The target is a response regulator transcription factor from Eggerthella sinensis, possibly a single domain of it.

Target sequence: EAPEDAARRLSQSIVARCDEIAAAYALSPRETEVFMLLAQGRTCSFVQEELVLAESTVKTHMSHIYGKLGVSGRQEMMDLLFGESKEKTGA

Starting nanobody, numbered sequentially along the chain: QVQLVESGGGLVQAGGSLRLSCTASGRTSSINAMAWFRQAPGKEREFLATVSWAYGRTYYMDSVKGRFTISRDKGKNTVYLQMDSLKPEDTAVYYCTALIGGGGATVYWGQGTQVTVSS

Backbone model:
Amino acid sequence: EAPEDAARRLSQSIVARCDEIAAAYALSPRETEVFMLLAQGRTCSFVQEELVLAESTVKTHMSHIYGKLGVSGRQEMMDLLFGESKEKTGA
Amino acid sequence: QVQLVESGGGLVQAGGSLRLSCTASGRTSSINAMAWFRQAPGKEREFLATVSWAYGRTYYMDSVKGRFTISRDKGKNTVYLQMDSLKPEDTAVYYCTALIGGGGATVYWGQGTQVTVSS
């Protein structure tokens, strides 16, 4: 399988997974957009520019997303989506 | 591969209390959080509260803050929802969920338990 096709499949899988979580946890449409960009590794700045939102609004959405998912921040969210649970390591 | 079983629903008079339980079984070692939702007839499913599994951090929607308390017992793989000062508007099917981590976050749902609050 060509490397480009493998990368496309992975990206589509990530998007589908995030959509499933957003739907399951009843994220608002705006929370979902913020969540998707964060899950792709985008900065808070990028989210502000892309969605035309104030920094305080983006941070409020981030706080709600993290609260609903039971994570304390982006790193825990990324670990949830792509890595191992951190509870056993304590960091 | 996680099964969730809710219990504790029933009929209660307004002003009363109920405690819901939800026990997870199967591949539970990667539970990240458990949560409660509800769905009243003719309405969309509503997120109520979550508790993080490792540290017990809680998060509540304003509609239930102060009346409902989420808690967990890690040893029993069980989450609870203590519902106090119940109102007829709380009548719904209550669902628990488990968010399983480990590089492919997956949400599992219980079958739901009916709560009916009579006036």

All the structures and outcomes here were predicted by computation, and none was measured.

The first mutant combined p.Asn32Gln in CDR1 with p.Gly102Asp in CDR3, and it ranked far lower than the start. Asn32 had hydrogen bonded to the backbone of target Leu69 and rested against target Leu80, while Gly102 had paired backbone to backbone with target Gly83. The mutant could not be placed reliably. A longer amide may have overshot its partner, or aspartate may have strained the loop.

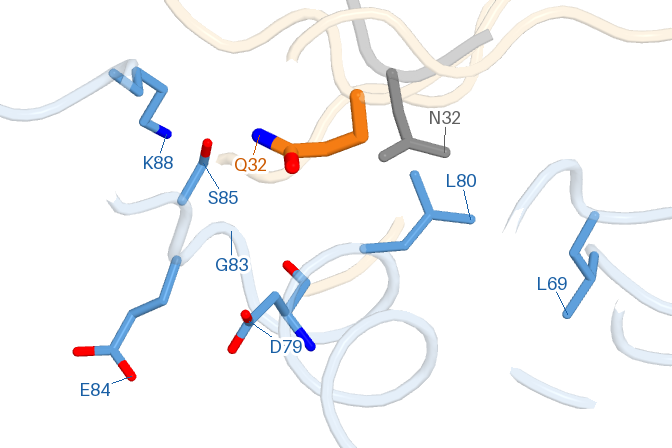
The p.Asn32Gln site near target Leu69 and Leu80, with the old side chain gray, the new one orange and target residues blue. Each close-up shows one of several predicted models, with close polar atoms joined by dashes; the text goes by what most predictions agree on, which may be fewer bonds.

Three CDR3 mutations, p.Leu99Pro, p.Gly101Tyr and p.Gly102Leu, had a strongly negative predicted effect. Leu99 had filled a hydrophobic patch formed by target Tyr25, Leu69 and Leu80, and Gly101 had only grazed that Leu80. No dependable binding mode emerged. Proline restricts the backbone and both glycines became bulky, so any of the three could have distorted the loop.

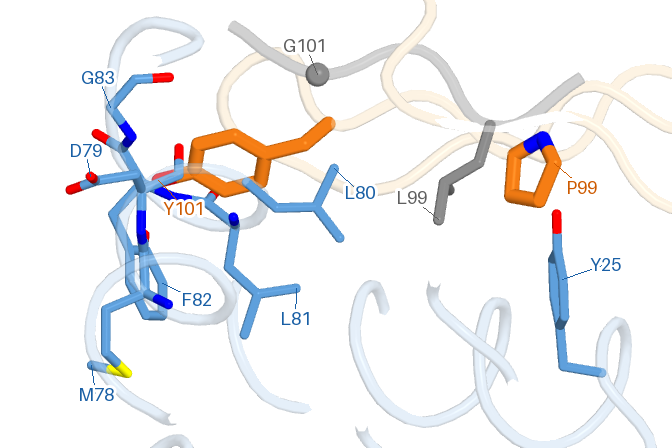
The p.Gly101Tyr and p.Leu99Pro mutations overlaid on the earlier pose, near target Tyr25, Leu80 and Gly83.

A mutant carrying p.Ala54Arg, p.Tyr55Leu and p.Thr97Phe was expected to reduce affinity sharply, and its position on the target was uncertain. Neither CDR2 residue, Ala54 or Tyr55, had held a lasting contact, whereas Thr97 in CDR3 had hydrogen bonded to target Tyr25. That made the bulky phenylalanine, which lacks a hydroxyl, the likeliest suspect, though it was not tested alone.

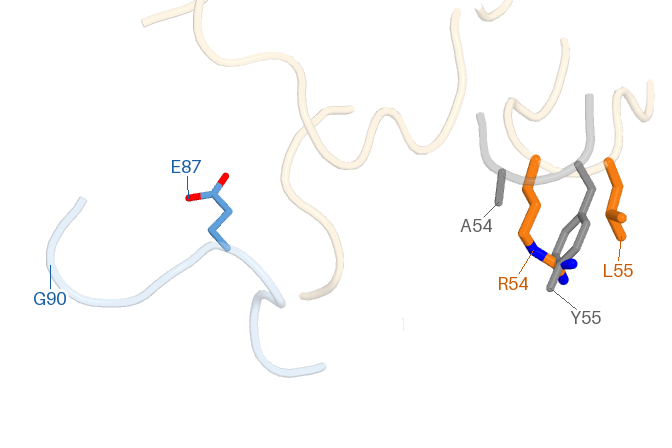
The p.Ala54Arg and p.Tyr55Leu sites, with target Glu87 and Gly90.

With p.Thr50Tyr, p.Gly102Ser and p.Gly104Met, the nanobody ranked much lower. Thr50 in CDR2 had lain against target Lys68, and the two glycines had made backbone hydrogen bonds to target Gly83 and Leu81. No convincing complex was predicted. Tyrosine may have crowded the lysine, and side chains in place of the glycines may have hindered the close approach of the backbones.

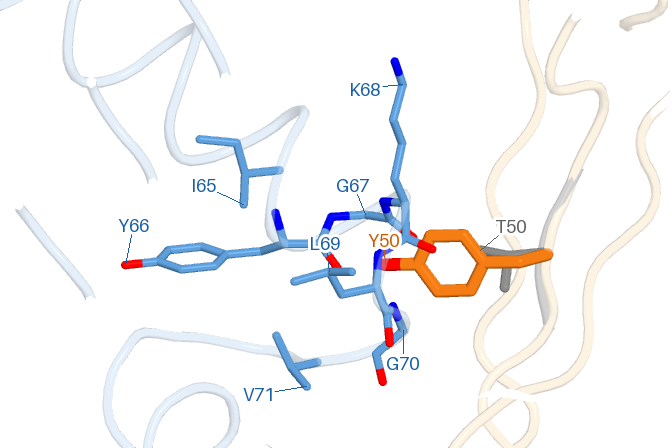
The p.Thr50Tyr mutation superimposed on the earlier pose, beside target Gly67, Lys68 and Leu69.

The pair p.Ala54Ser and p.Gly101Arg ranked higher than the start. Binder position 54 still had no stable contact, but Arg101 now leaned on target Leu80, which the glycine had scarcely reached. Arginine's long aliphatic stem can cover a hydrophobic side chain while its charge stays in water. That was a plausible source of the gain, although the serine may have contributed. This mutant became the working design.

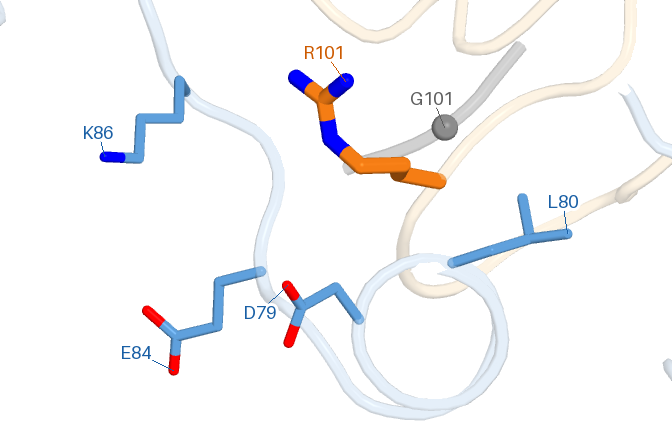
The p.Gly101Arg site, with target Asp79, Leu80, Glu84 and Lys86.

For p.Tyr59Ser with p.Leu99Gln, the predicted effect was strongly negative. Tyr59 in CDR2 had covered target Gly67 and Lys68, and Leu99 had sat against target Leu69 and Leu80. The mutant found no trustworthy pose. Serine offers little of an aromatic ring's surface and glutamine is a polar neighbor for leucines, so both contacts probably suffered.

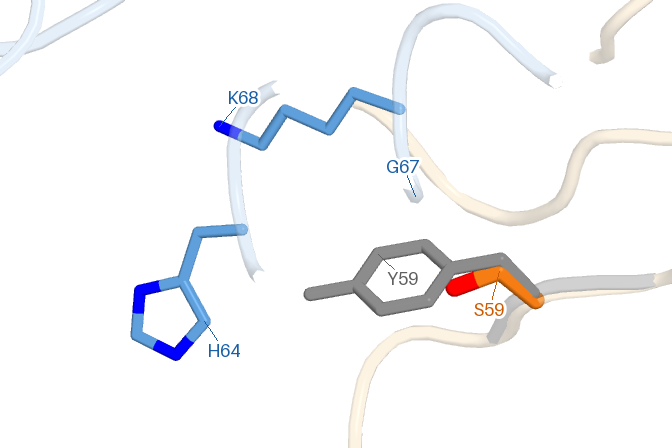
The p.Tyr59Ser mutation laid over the earlier pose, with target His64, Gly67 and Lys68.

Next came p.Ser29Asp, p.Arg57Lys and p.Thr97Gly, together expected to reduce affinity. Arg57 in CDR2 had formed a salt bridge with target Glu76 and touched target Ser72, but lysine kept neither contact despite its charge. Gly97 gave up the hydrogen bond to target Tyr25, and Asp29 lost a marginal contact with target Glu87. Binder Ala35 and Ala105 gained some packing while Val107 lost some. The missing polar bonds seemed the best explanation.

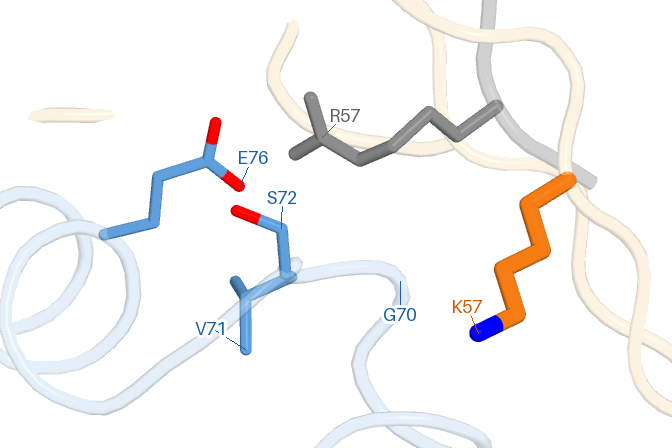
The p.Arg57Lys site, facing target Gly70, Ser72 and Glu76.

Two CDR1 mutations, p.Ser30Thr and p.Ala33Thr, left the ranking essentially unchanged. Thr30 reached target Ser85, and Thr33 packed against target Leu69 and hydrogen bonded to its backbone, where alanine had hardly touched. Binder Ala35 also met target Tyr25, and Gly102 bonded to the backbone of target Leu80. Why these additions brought no gain was unclear, and they were not kept.

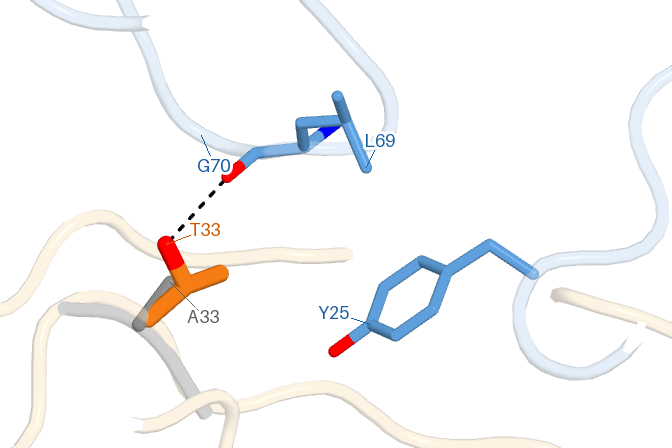
The p.Ala33Thr site, with target Tyr25, Leu69 and Gly70.

The mutant with p.Ser30Gly and p.Leu99Phe ranked far below the working design and could not be docked with confidence. Ser30 had made no persistent contact, while Leu99 had nestled against target Leu69 and Leu80. Phenylalanine is hydrophobic too, so the patch may require leucine's size and shape, although a loosened CDR1 could not be excluded.

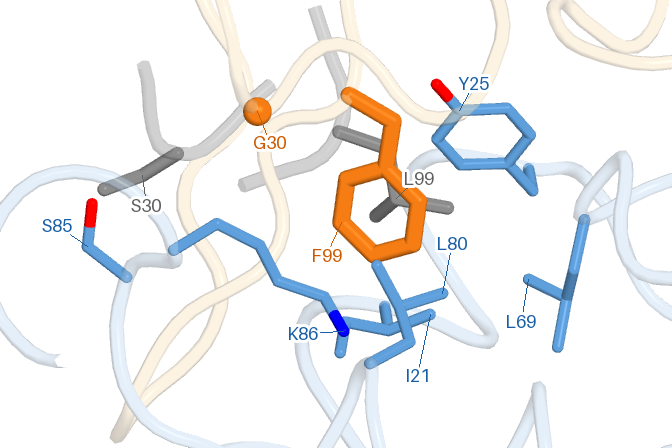
The p.Leu99Phe and p.Ser30Gly sites, with target Ile21, Tyr25, Leu69, Leu80 and Ser85.

In CDR3, p.Gly103Asn and p.Thr106Ser were expected to enhance affinity. Asn103 brushed target Arg17, as the glycine had, and also Leu81 and Gly83. Ser106 only skimmed that arginine, losing the threonine's backbone hydrogen bond to target Glu20 and its packing on target Ile21. Meanwhile, Gly102 gained a backbone bond to target Leu80. The local contacts did not readily explain the gain, which may have reflected a better seated loop. Both mutations joined the working design.

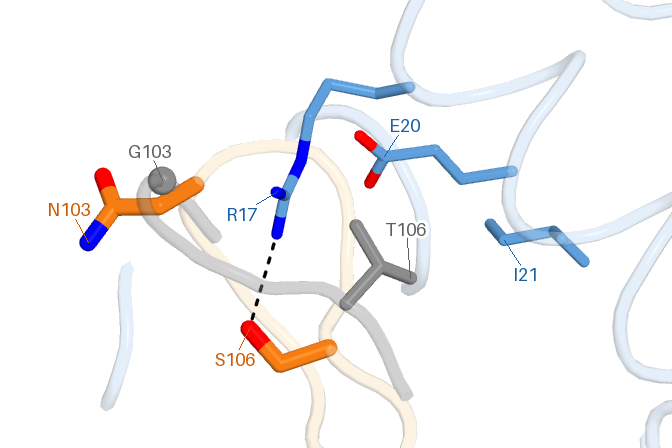
The p.Thr106Ser and p.Gly103Asn sites, near target Arg17, Glu20 and Ile21.

Combining p.Leu99Lys with p.Ser106Phe had a large negative predicted effect, with no reliable pose. Leu99 had contacted target Tyr25, Leu69 and Leu80, whereas Ser106 had been at the fringe. Burying a charge among those residues would be costly. Every Leu99 replacement so far had fared badly, which pointed to a need for leucine, though each had come with other mutations.

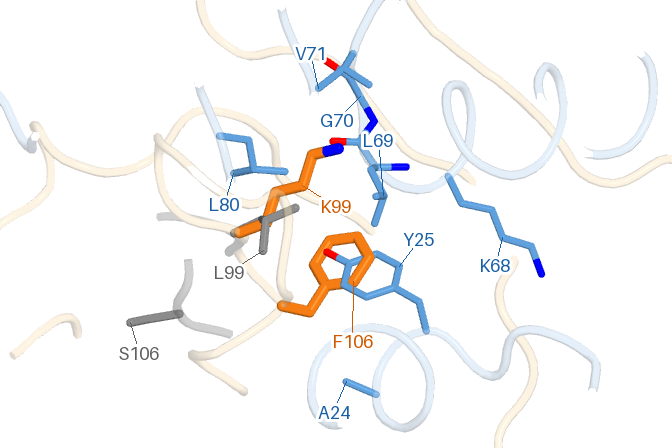
The p.Leu99Lys and p.Ser106Phe mutations placed on the earlier pose, with target Tyr25, Leu69 and Leu80.

The nanobody also ranked much lower with p.Tyr59Val and p.Gly102Ser, and its placement became uncertain. Tyr59 had spanned target His64, Gly67 and Lys68, a stretch that valine is probably too short to cover. Gly102 had bonded to the backbone of target Leu80, and even a small side chain might disfavor the loop shape that this requires.

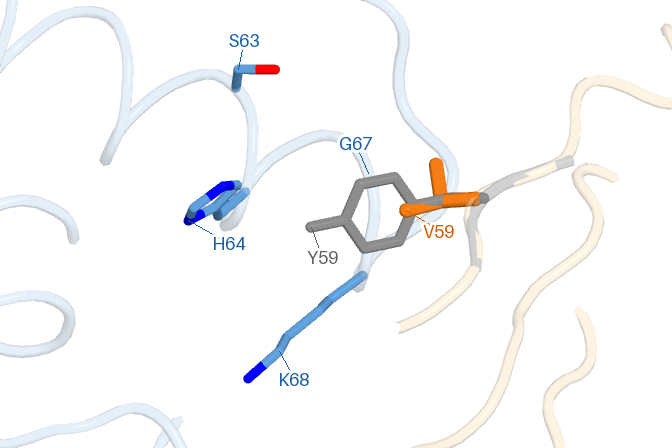
The p.Tyr59Val mutation overlaid on the earlier pose, beside target His64, Gly67 and Lys68.

A steep reduction in affinity was expected from p.Arg57Lys plus p.Tyr59Arg. These neighboring CDR2 residues had supplied the salt bridge to target Glu76 and the ring over target His64, Gly67 and Lys68. No well-defined complex remained. Lysine had already failed to hold that bridge, and arginine at binder position 59 would bring positive charge close to the target's lysine.

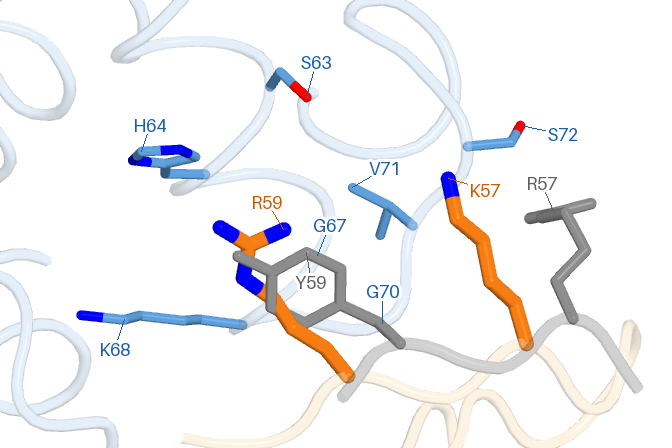
The p.Tyr59Arg and p.Arg57Lys sites, with target His64, Gly67, Lys68 and Ser72.

The CDR3 set p.Asn103Gly, p.Ser106Gly and p.Val107Ile ranked far lower. Gly103 kept only a faint contact with target Arg17, and Gly106 had no steady one. Val107 had packed against target Ala24 and Tyr25, whereas isoleucine met Glu20, Ile21 and Tyr25. Binder Arg101 also lost a contact with target Asp79. Extra glycines may have made the loop too flexible, or the larger isoleucine may have shifted it.

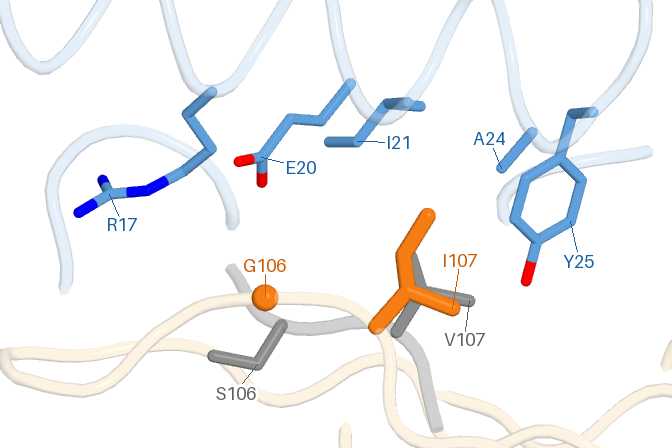
The p.Val107Ile and p.Ser106Gly sites, with target Arg17, Glu20, Ile21, Ala24 and Tyr25.

For p.Ala33Ser, p.Ser52Asn and p.Ala105Gly, the predicted effect was positive. Ser33 hydrogen bonded to the backbone of target Leu69, and Asn52 to that of target Gly70, where serine had merely packed. Gly105 retained only light contacts, giving up alanine's backbone bond to target Arg17 and its packing on target Leu80. Short polar side chains plausibly suited the exposed backbone of this target turn. However, Thr33 had made a similar bond without a net gain, so no single mutation could be credited. All three entered the working design.

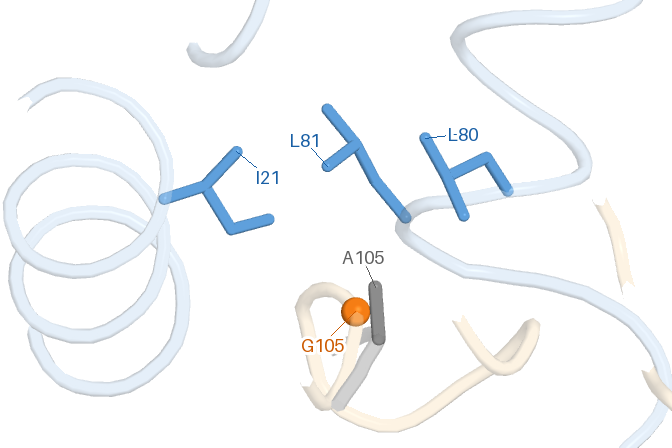
The p.Ala105Gly site, with target Ile21, Leu80 and Leu81.

A mutant with p.Asn32Asp, p.Ile100Arg and p.Arg101Glu was expected to reduce affinity greatly. Asp32 stayed against target Leu80 but lost the bond to the backbone of target Leu69, probably because aspartate lacks asparagine's hydrogen bond donor. Arg100, like isoleucine, hardly touched the target. Glu101 kept the Leu80 contact and added packing and a hydrogen bond with target Lys86. Binder Val107 reached target Glu20, but Gly104 lost its backbone bond to target Leu81. The lost bonds apparently mattered more than the new contacts.

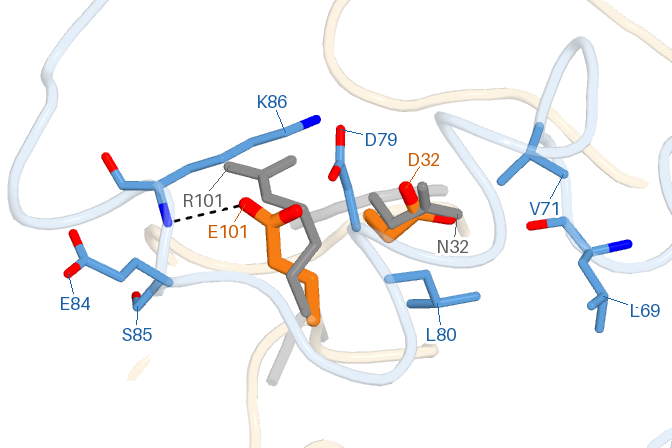
The p.Arg101Glu and p.Asn32Asp sites, with target Leu69, Asp79, Leu80 and Lys86.

Introducing p.Thr97Ile and p.Gly105Ile made the nanobody rank far lower. Ile97 packed against target Ala24 and Tyr25 in place of the hydrogen bond to that tyrosine, and Ile105 pressed on target Arg17 and Leu80. Binder Leu99 lost contact with target Ile21 and Leu80, and Gly102 lost its backbone bond. The added bulk seemed to pry CDR3 away from its better contacts.

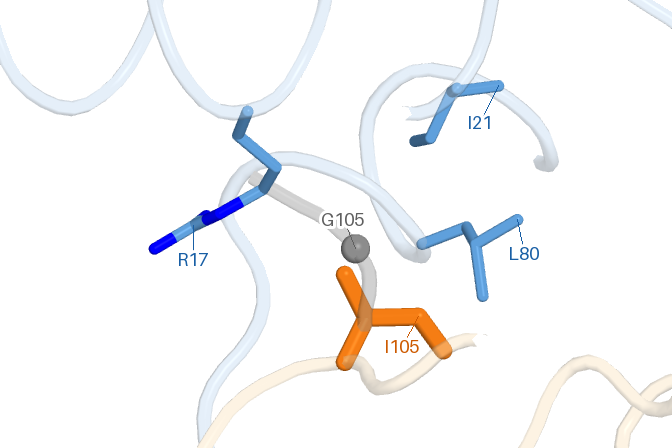
The p.Gly105Ile site, with target Arg17, Ile21 and Leu80.

The predicted effect of p.Ala35Val with p.Asn52Arg was heavily negative. Ala35 in CDR1 had fitted against target Tyr25, and Asn52 had bonded to the backbone of target Gly70. The mutant gave no credible pose. Both replacements were larger, so crowding at either site was a reasonable guess.

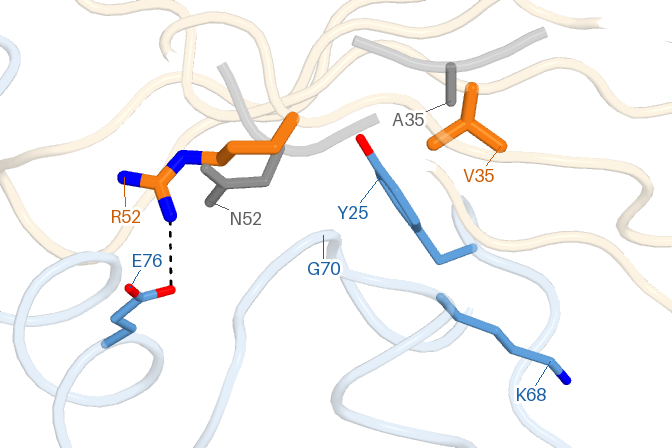
The p.Asn52Arg and p.Ala35Val sites, with target Tyr25, Lys68, Gly70 and Glu76.

The best design overall carried p.Ala33Ser, p.Ser52Asn, p.Ala54Ser, p.Gly101Arg, p.Gly103Asn, p.Ala105Gly and p.Thr106Ser. It ranked far higher than the start, and its interface was predicted with confidence.

Final sequence: QVQLVESGGGLVQAGGSLRLSCTASGRTSSINSMAWFRQAPGKEREFLATVNWSYGRTYYMDSVKGRFTISRDKGKNTVYLQMDSLKPEDTAVYYCTALIRGNGGSVYWGQGTQVTVSS

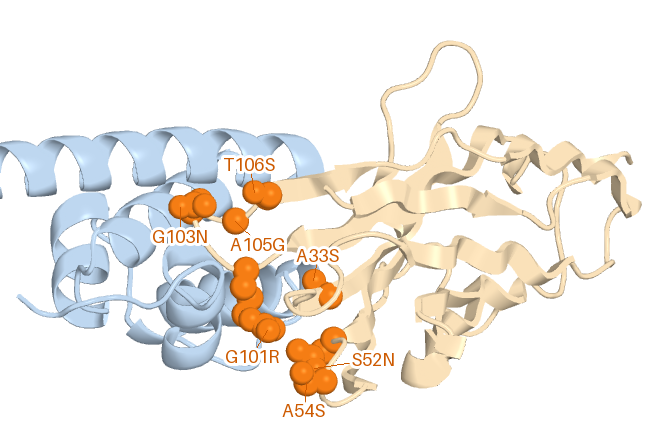
The whole final complex, with the target pale blue, the binder pale orange and side chains that differ from the start shown as orange spheres.

Taken together, the predictions favored a close fit to the hydrophobic surface of target Ile21, Ala24, Tyr25, Leu69 and Leu80. Binder Leu99 sat at its center, supported by Ala35, Val107 and the stem of Arg101, while Thr97 offered a hydroxyl to the tyrosine. The framework aromatics Phe37, Phe47 and Trp109 also lay against this face, but were never varied.

Along target residues 67 to 70, the favored design used short, neutral hydrogen bonding side chains at binder positions 32, 33 and 52, with Thr50 and the Tyr59 ring against target Lys68. Arginine at binder position 57 reached target Glu76. In CDR3, Gly102 and Gly104 paired with the backbone of target Leu80 and Leu81, and a small residue suited position 105.

The predictions argued against replacing binder Leu99, Tyr59, Thr97 or Gly102, swapping Arg57 for lysine, lengthening or charging Asn32, and adding bulk at positions 35, 50, 104 or 105. Since mutations always came in groups, these preferences remained inferences, best supported where several different replacements fared alike.